# A nanobody against a DUF177 domain-containing protein

The binder covered a mixed surface on its target, a DUF177 domain-containing protein from Campylobacterota. An acidic loop lay beside a hydrophobic patch formed by strands and a helix, and a group of aromatic side chains lay farther along. The binder, a nanobody of 119 residues, began with CDR3 against the loop and helix, CDR2 against the aromatic group, and additional contacts from CDR1.

Target sequence: MKIAFDKVGSTAKPIELSSEGITLEGTLKKSGYHQVTLDAHMSGSIELDCDRCGDTYNYDVDNELQLRLSDIVSEDKDDLDIIEFLDGEIDLSYILQSEINTFKNAYNYCSKCVDSDEDFEVEY

Starting nanobody: QVQLQESGGGLVQSGGSLRLSCAASRNLRDYLSIGWYRQAPGNQRELVASILINGATRYVDSVKGRFTISRDIAENTVYLQMNSLNPEDTAVYYCKGLLARLLRRREYWGKGTQVTVSS

Structures and outcomes alike were computed, not measured in an assay. Each variant was compared with its parent, the best design up to that point. Residues were numbered sequentially along each chain, not by an antibody scheme.

## The middle of CDR3 and position 53 of CDR2

The first variant combined L99I and R101L in CDR3, and its predicted interface was far worse than the parent's. Binder L99 had only grazed target L80, whereas R101 had rested against target L65 and L80 and formed a salt bridge with D81. Arginine suits such a site because its aliphatic stem can lie on leucines while its charged tip reaches an acid. Losing the charge was a plausible cause, but the variant could not be placed reliably on the target, and neither replacement was tested alone.

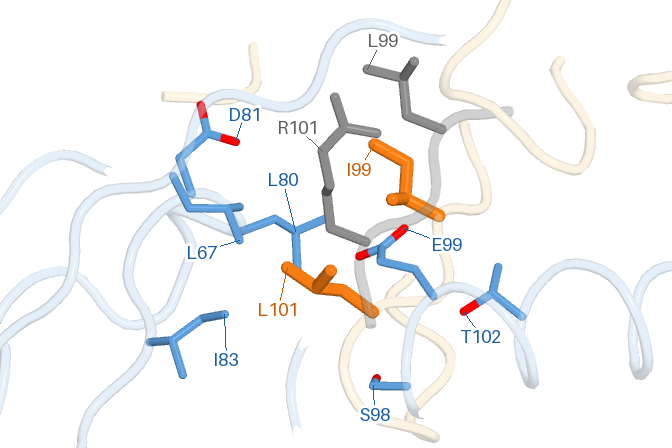
Binder replacements L99I and R101L, with old side chains in gray, new ones in orange, and target residues including L80, D81 and E99 in blue. Throughout, dashed lines are the polar contacts of just the one model drawn; the discussion ignores those that don't recur across predictions.

Next came L102F in CDR3, which was predicted to hurt binding. The leucine had nestled among target I83, Y94, I95, S98 and E99, with a backbone hydrogen bond to E99. Phenylalanine reached target L67 but gave up Y94 and E99. The binder also shifted, and its L103 lost hold of target N101 and T102. The rigid ring probably fitted this hydrophobic site only by displacing the loop.

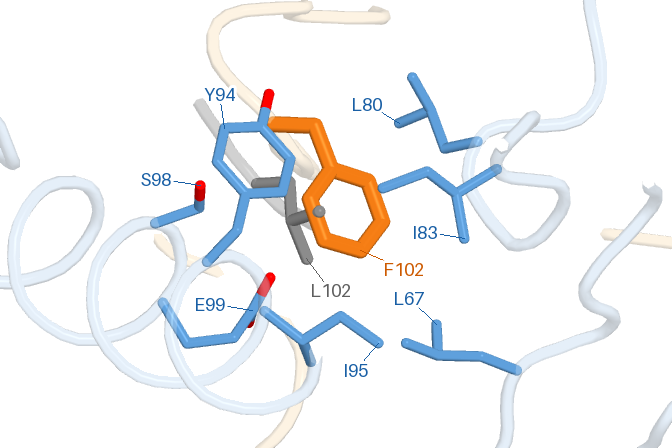
Binder replacement L102F with target L67, I83, Y94, I95, S98 and E99.

In modelled binding, the CDR2 variant I53W was about unchanged. Isoleucine had touched target Y59, F103 and Y107; tryptophan kept the first two and exchanged Y107 for L48 and A106. Elsewhere, binder L99 settled onto target L80, while binder R29 lost its backbone hydrogen bond to target N63. Gains and losses appeared to cancel, and the parent was kept.

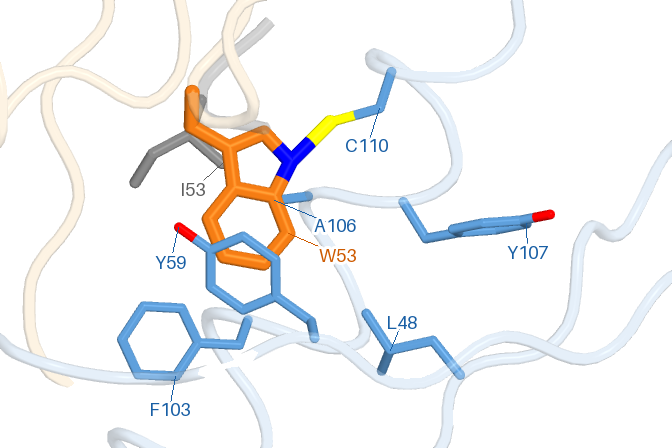
Binder replacement I53W with target L48, Y59, F103, A106 and Y107.

The variant carrying R101A and L102E in CDR3 was predicted to associate far less readily than the parent. No dependable bound structure emerged, so only the old contacts offered an explanation. Alanine could not reproduce the salt bridge to target D81, and glutamate brought a negative charge to a position that had faced hydrophobic I83 and I95 and acidic E99 on the target. Either replacement, or both, could have been responsible.

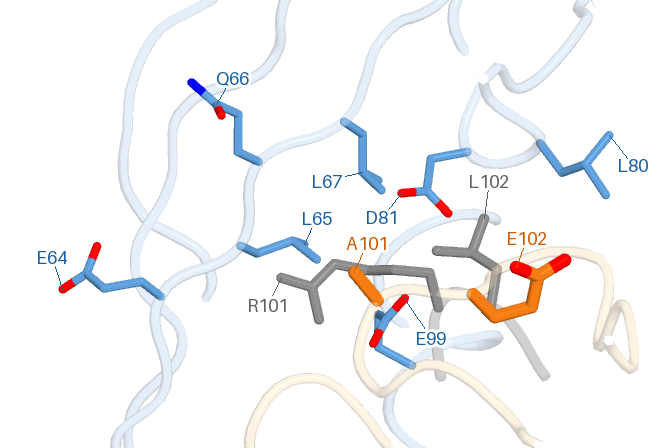
Binder replacements R101A and L102E with target L65, L67, L80, D81 and E99.

## The target's helix and C-terminal stretch

With R58G in CDR2 and L103N in CDR3, the binder was expected to bind more strongly. Binder R58 had leaned on target V114, while the glycine only brushed E118 and F120. At binder position 103, asparagine gave up leucine's packing against target N101 and T102, kept the backbone hydrogen bond to T102, and added a hydrogen bond to target N105. An amide seemed well matched to this polar face of the helix.

The binder also moved: its R29, L52 and L99 gained packing against target N63, F120 and L80, respectively, while its I53 left target Y59 and its L102 left Y94. Neither replacement could be credited alone, and both were carried into the new parent.

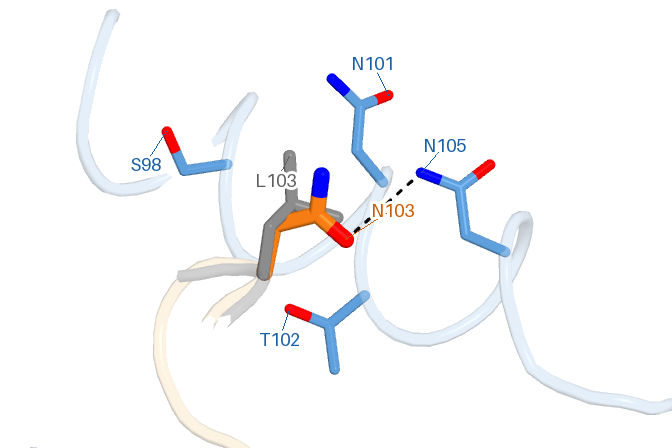
Binder replacement L103N with target S98, N101, T102 and N105.

For L98V in CDR3, the computed interface was worse than that of the parent. Leucine had lain against target V122, and the shorter, branched valine met Y124 instead. Binder N103 lost its hydrogen bond to target N105, and binder R29 and L102 lost packing against target N63 and L67. The cost may therefore have come from small adjustments across the interface.

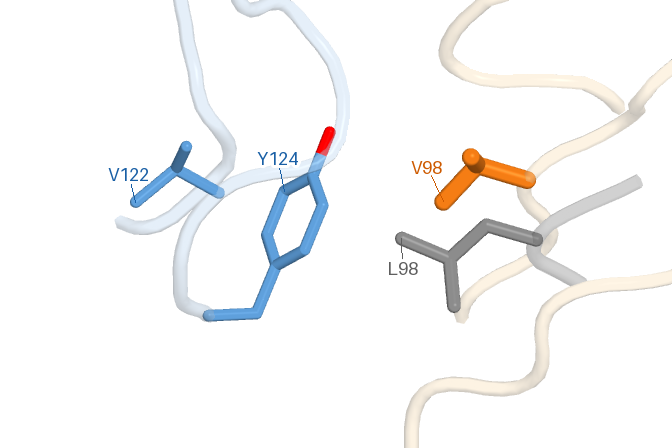
Binder replacement L98V with target V122 and Y124.

The CDR3 replacement R105T was predicted to help binding. Arginine had formed a hydrogen bond to the backbone of target N105 and rested on Y124, whereas threonine made only glancing contact with target L80. These contacts did not explain the gain, although a small polar side chain may have suited the shape of the loop. R105T joined R58G and L103N in the parent.

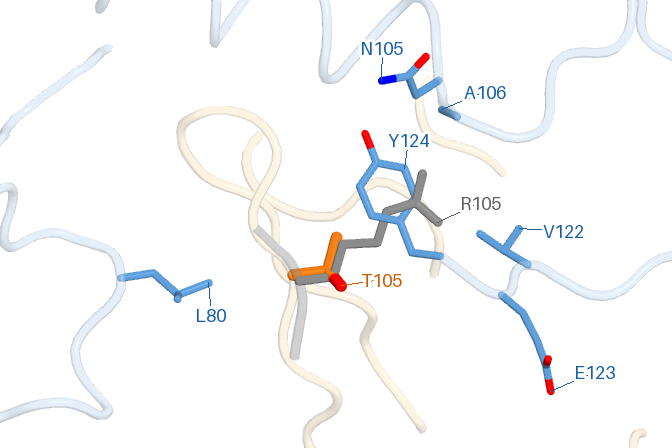
Binder replacement R105T with target L80, N105 and Y124.

## CDR2 at the aromatic patch

In predicted binding, the N54I variant was impaired. This CDR2 asparagine had both touched target Y59 and made a hydrogen bond to the backbone of Y109. Isoleucine lay against target N108 and Y109, but its side chain could form no such bond. Binder N103 also lost packing against target N101, and binder R106 lost a hydrogen bond to the backbone of target D78. A new salt bridge from framework K64 to target D119 apparently did not compensate.

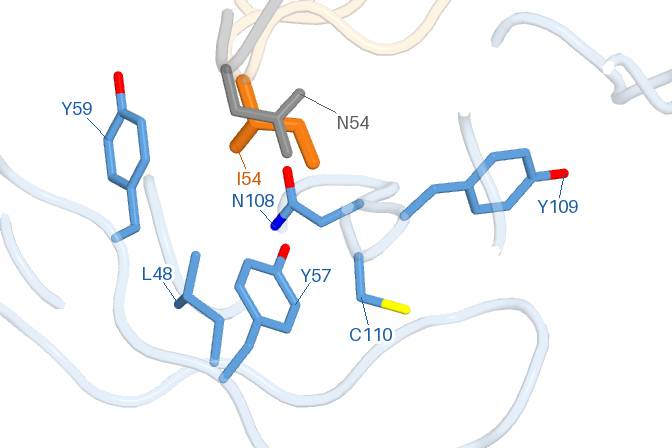
Binder replacement N54I with target Y57, Y59, N108 and Y109.

The neighbouring I53P variant was modelled as associating far less readily than the parent. Isoleucine had contacted target F103, while proline contacted Y59. Binder N54 lost its own packing against Y59, and binder N103 lost its contacts with target N101 and N105. Proline restricts the backbone, so it may have reshaped CDR2 and disturbed the seating of CDR3 as well.

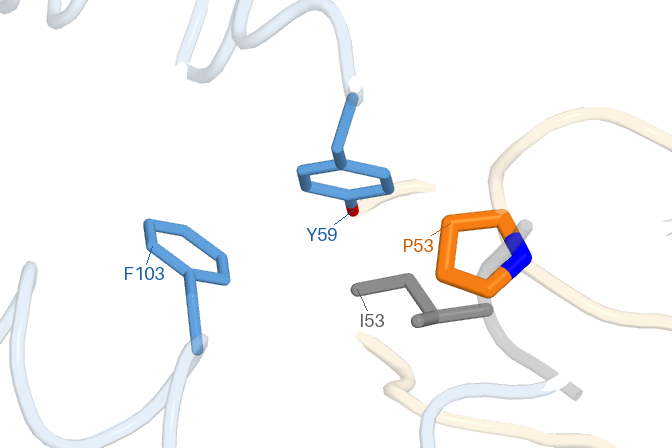
Binder replacement I53P with target Y59 and F103.

## Positions 105 and 103 of CDR3

With T105L, the binder was expected to bind far less strongly. Threonine had scarcely reached target L80, and leucine found no stable partner on the target. Although binder L52 gained contact with target Y107, binder N103 lost target N101 and N105, and binder R106 lost its bond to the backbone of target D78. Threonine had now outperformed both arginine and leucine, which suggested that a compact residue here helped its neighbours reach the target.

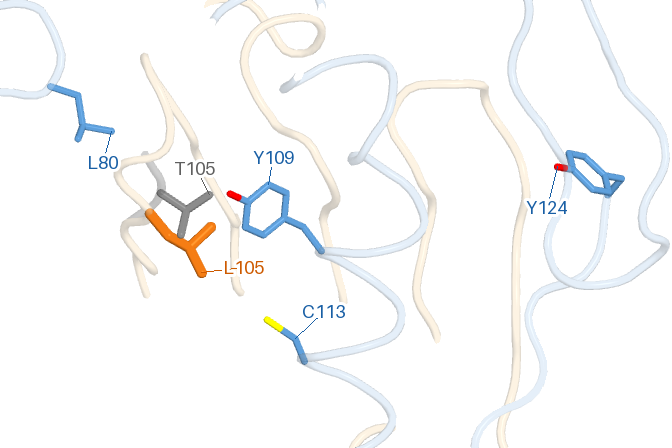
Binder replacement T105L with target L80, Y109, C113 and Y124.

The predicted interface for N103K was far worse than the parent's. Asparagine had engaged the target helix through packing against N101, a backbone hydrogen bond to T102 and a hydrogen bond to N105. Lysine kept none of these and merely skimmed target Y124. Binder L102 regained target Y94 but lost its backbone bond to E99, and binder L99 and R106 lost packing against target L80 and D78. The long, charged side chain probably could not settle where the shorter, neutral leucine and asparagine had.

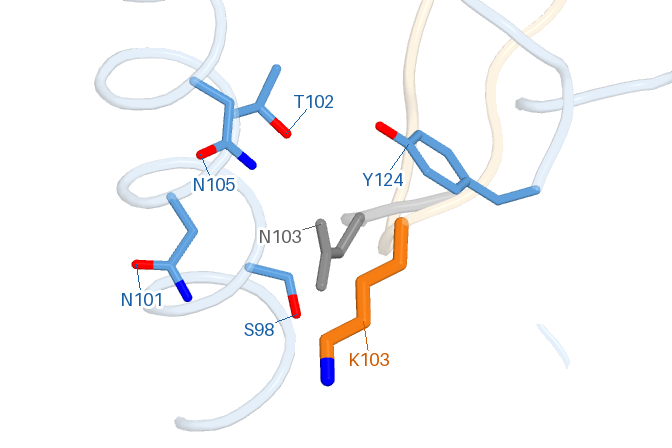
Binder replacement N103K with target N101, T102, N105 and Y124.

## The CDR2 face and the target's acidic loop

Back in CDR2, I53V was predicted to hurt binding. Valine, one carbon smaller than isoleucine, lost the contact with target F103 and hardly reached Y59. Binder N54 also came away from Y59. The side chain remained hydrophobic but seemed too short to reach into the aromatic patch.

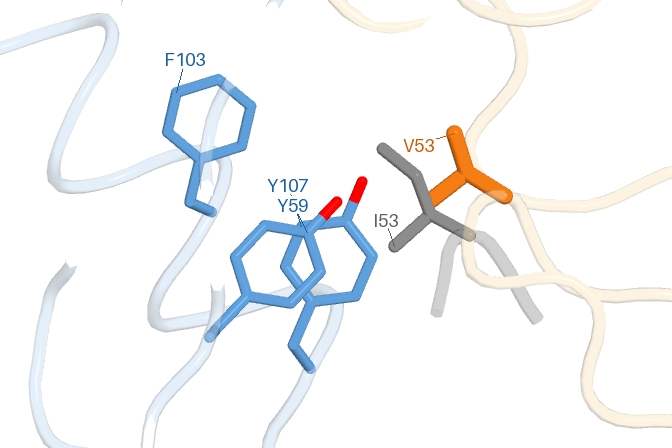
Binder replacement I53V with target Y59, F103 and Y107.

In computed binding, the CDR3 variant R104L was severely impaired. Arginine had lain along target L80 and formed hydrogen bonds to the backbone of L80 and I82. The variant had no reliable placement from which to read new contacts. Leucine's side chain cannot donate hydrogen bonds, so the loss of these backbone anchors was a likely cause.

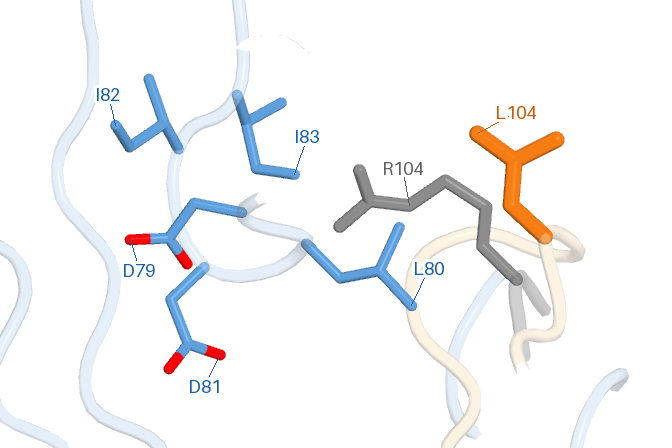
Binder replacement R104L with target D79, L80, D81, I82 and I83.

The S50D variant, altered in CDR2, was predicted to associate less readily than the parent. Serine and aspartate both sat against target F120, but binder R101 lost a salt bridge to target E99. A carboxylate is costly to remove from water and gains little from a phenyl ring, which may explain why a similar contact served less well.

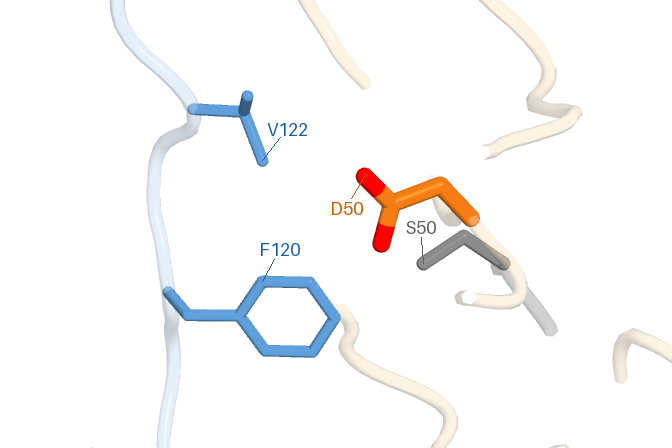
Binder replacement S50D with target F120 and V122.

With I53F in CDR2, the binder was expected to bind far more strongly. Where isoleucine had touched only target F103, phenylalanine fitted among L48, Y59, F103, A106 and N108 and added a backbone hydrogen bond to Y59. Binder A56 moved from target V114 to Y109. The flat ring appeared to fill a site that isoleucine, valine and proline left partly empty. Bulk alone was probably not enough, since tryptophan had brought neither that hydrogen bond nor a gain, although it was tested in an earlier parent. I53F was kept.

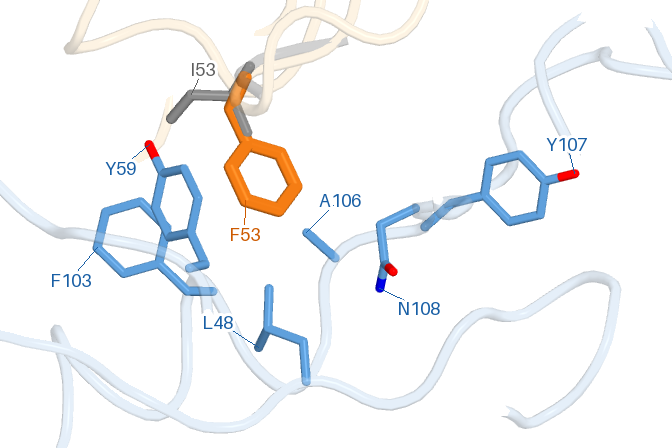
Binder replacement I53F with target L48, Y59, F103, A106, Y107 and N108.

## The interface as a whole

The best design carried I53F, R58G, L103N and R105T. Its interface was predicted with confidence and ranked far above that of the starting nanobody.

Final nanobody: QVQLQESGGGLVQSGGSLRLSCAASRNLRDYLSIGWYRQAPGNQRELVASILFNGATGYVDSVKGRFTISRDIAENTVYLQMNSLNPEDTAVYYCKGLLARLNRTREYWGKGTQVTVSS

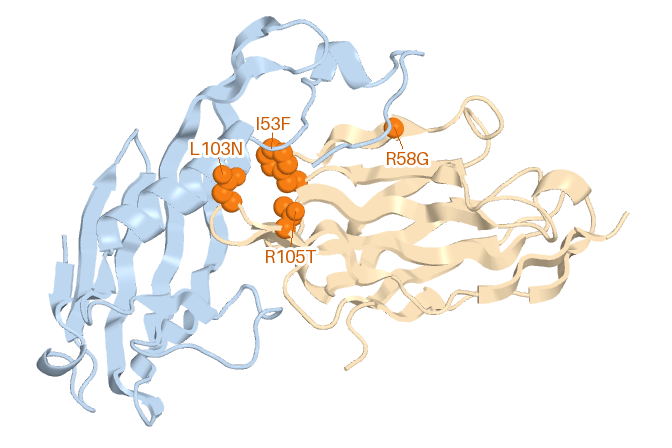
The whole final complex, with the target in pale blue, the binder in pale orange, and the side chains that differ from the start as orange spheres.

In CDR3, the predictions favored arginines at 101 and 104 facing the target's acidic loop, the first pairing with target D81 and E99 and the second bonding to the backbone at L80. They favored leucine at 102 for the hydrophobic site around target I83 and I95, leucine over valine at 98, and compact threonine at 105. Asparagine at 103 matched the polar helix face, though its advantage over leucine was seen only together with glycine at 58.

In CDR2, they favored phenylalanine at 53 against target Y59 and F103, a hydrogen-bonding asparagine at 54, and serine over aspartate at 50. They argued against proline or valine at 53, isoleucine at 54, phenylalanine at 102, lysine at 103 and leucine at 104 or 105, and against both paired replacements that removed R101. Overall, the predictions favored filling the target's aromatic patch while preserving the hydrogen bonds and salt bridges that held CDR3 against its helix and acidic loop.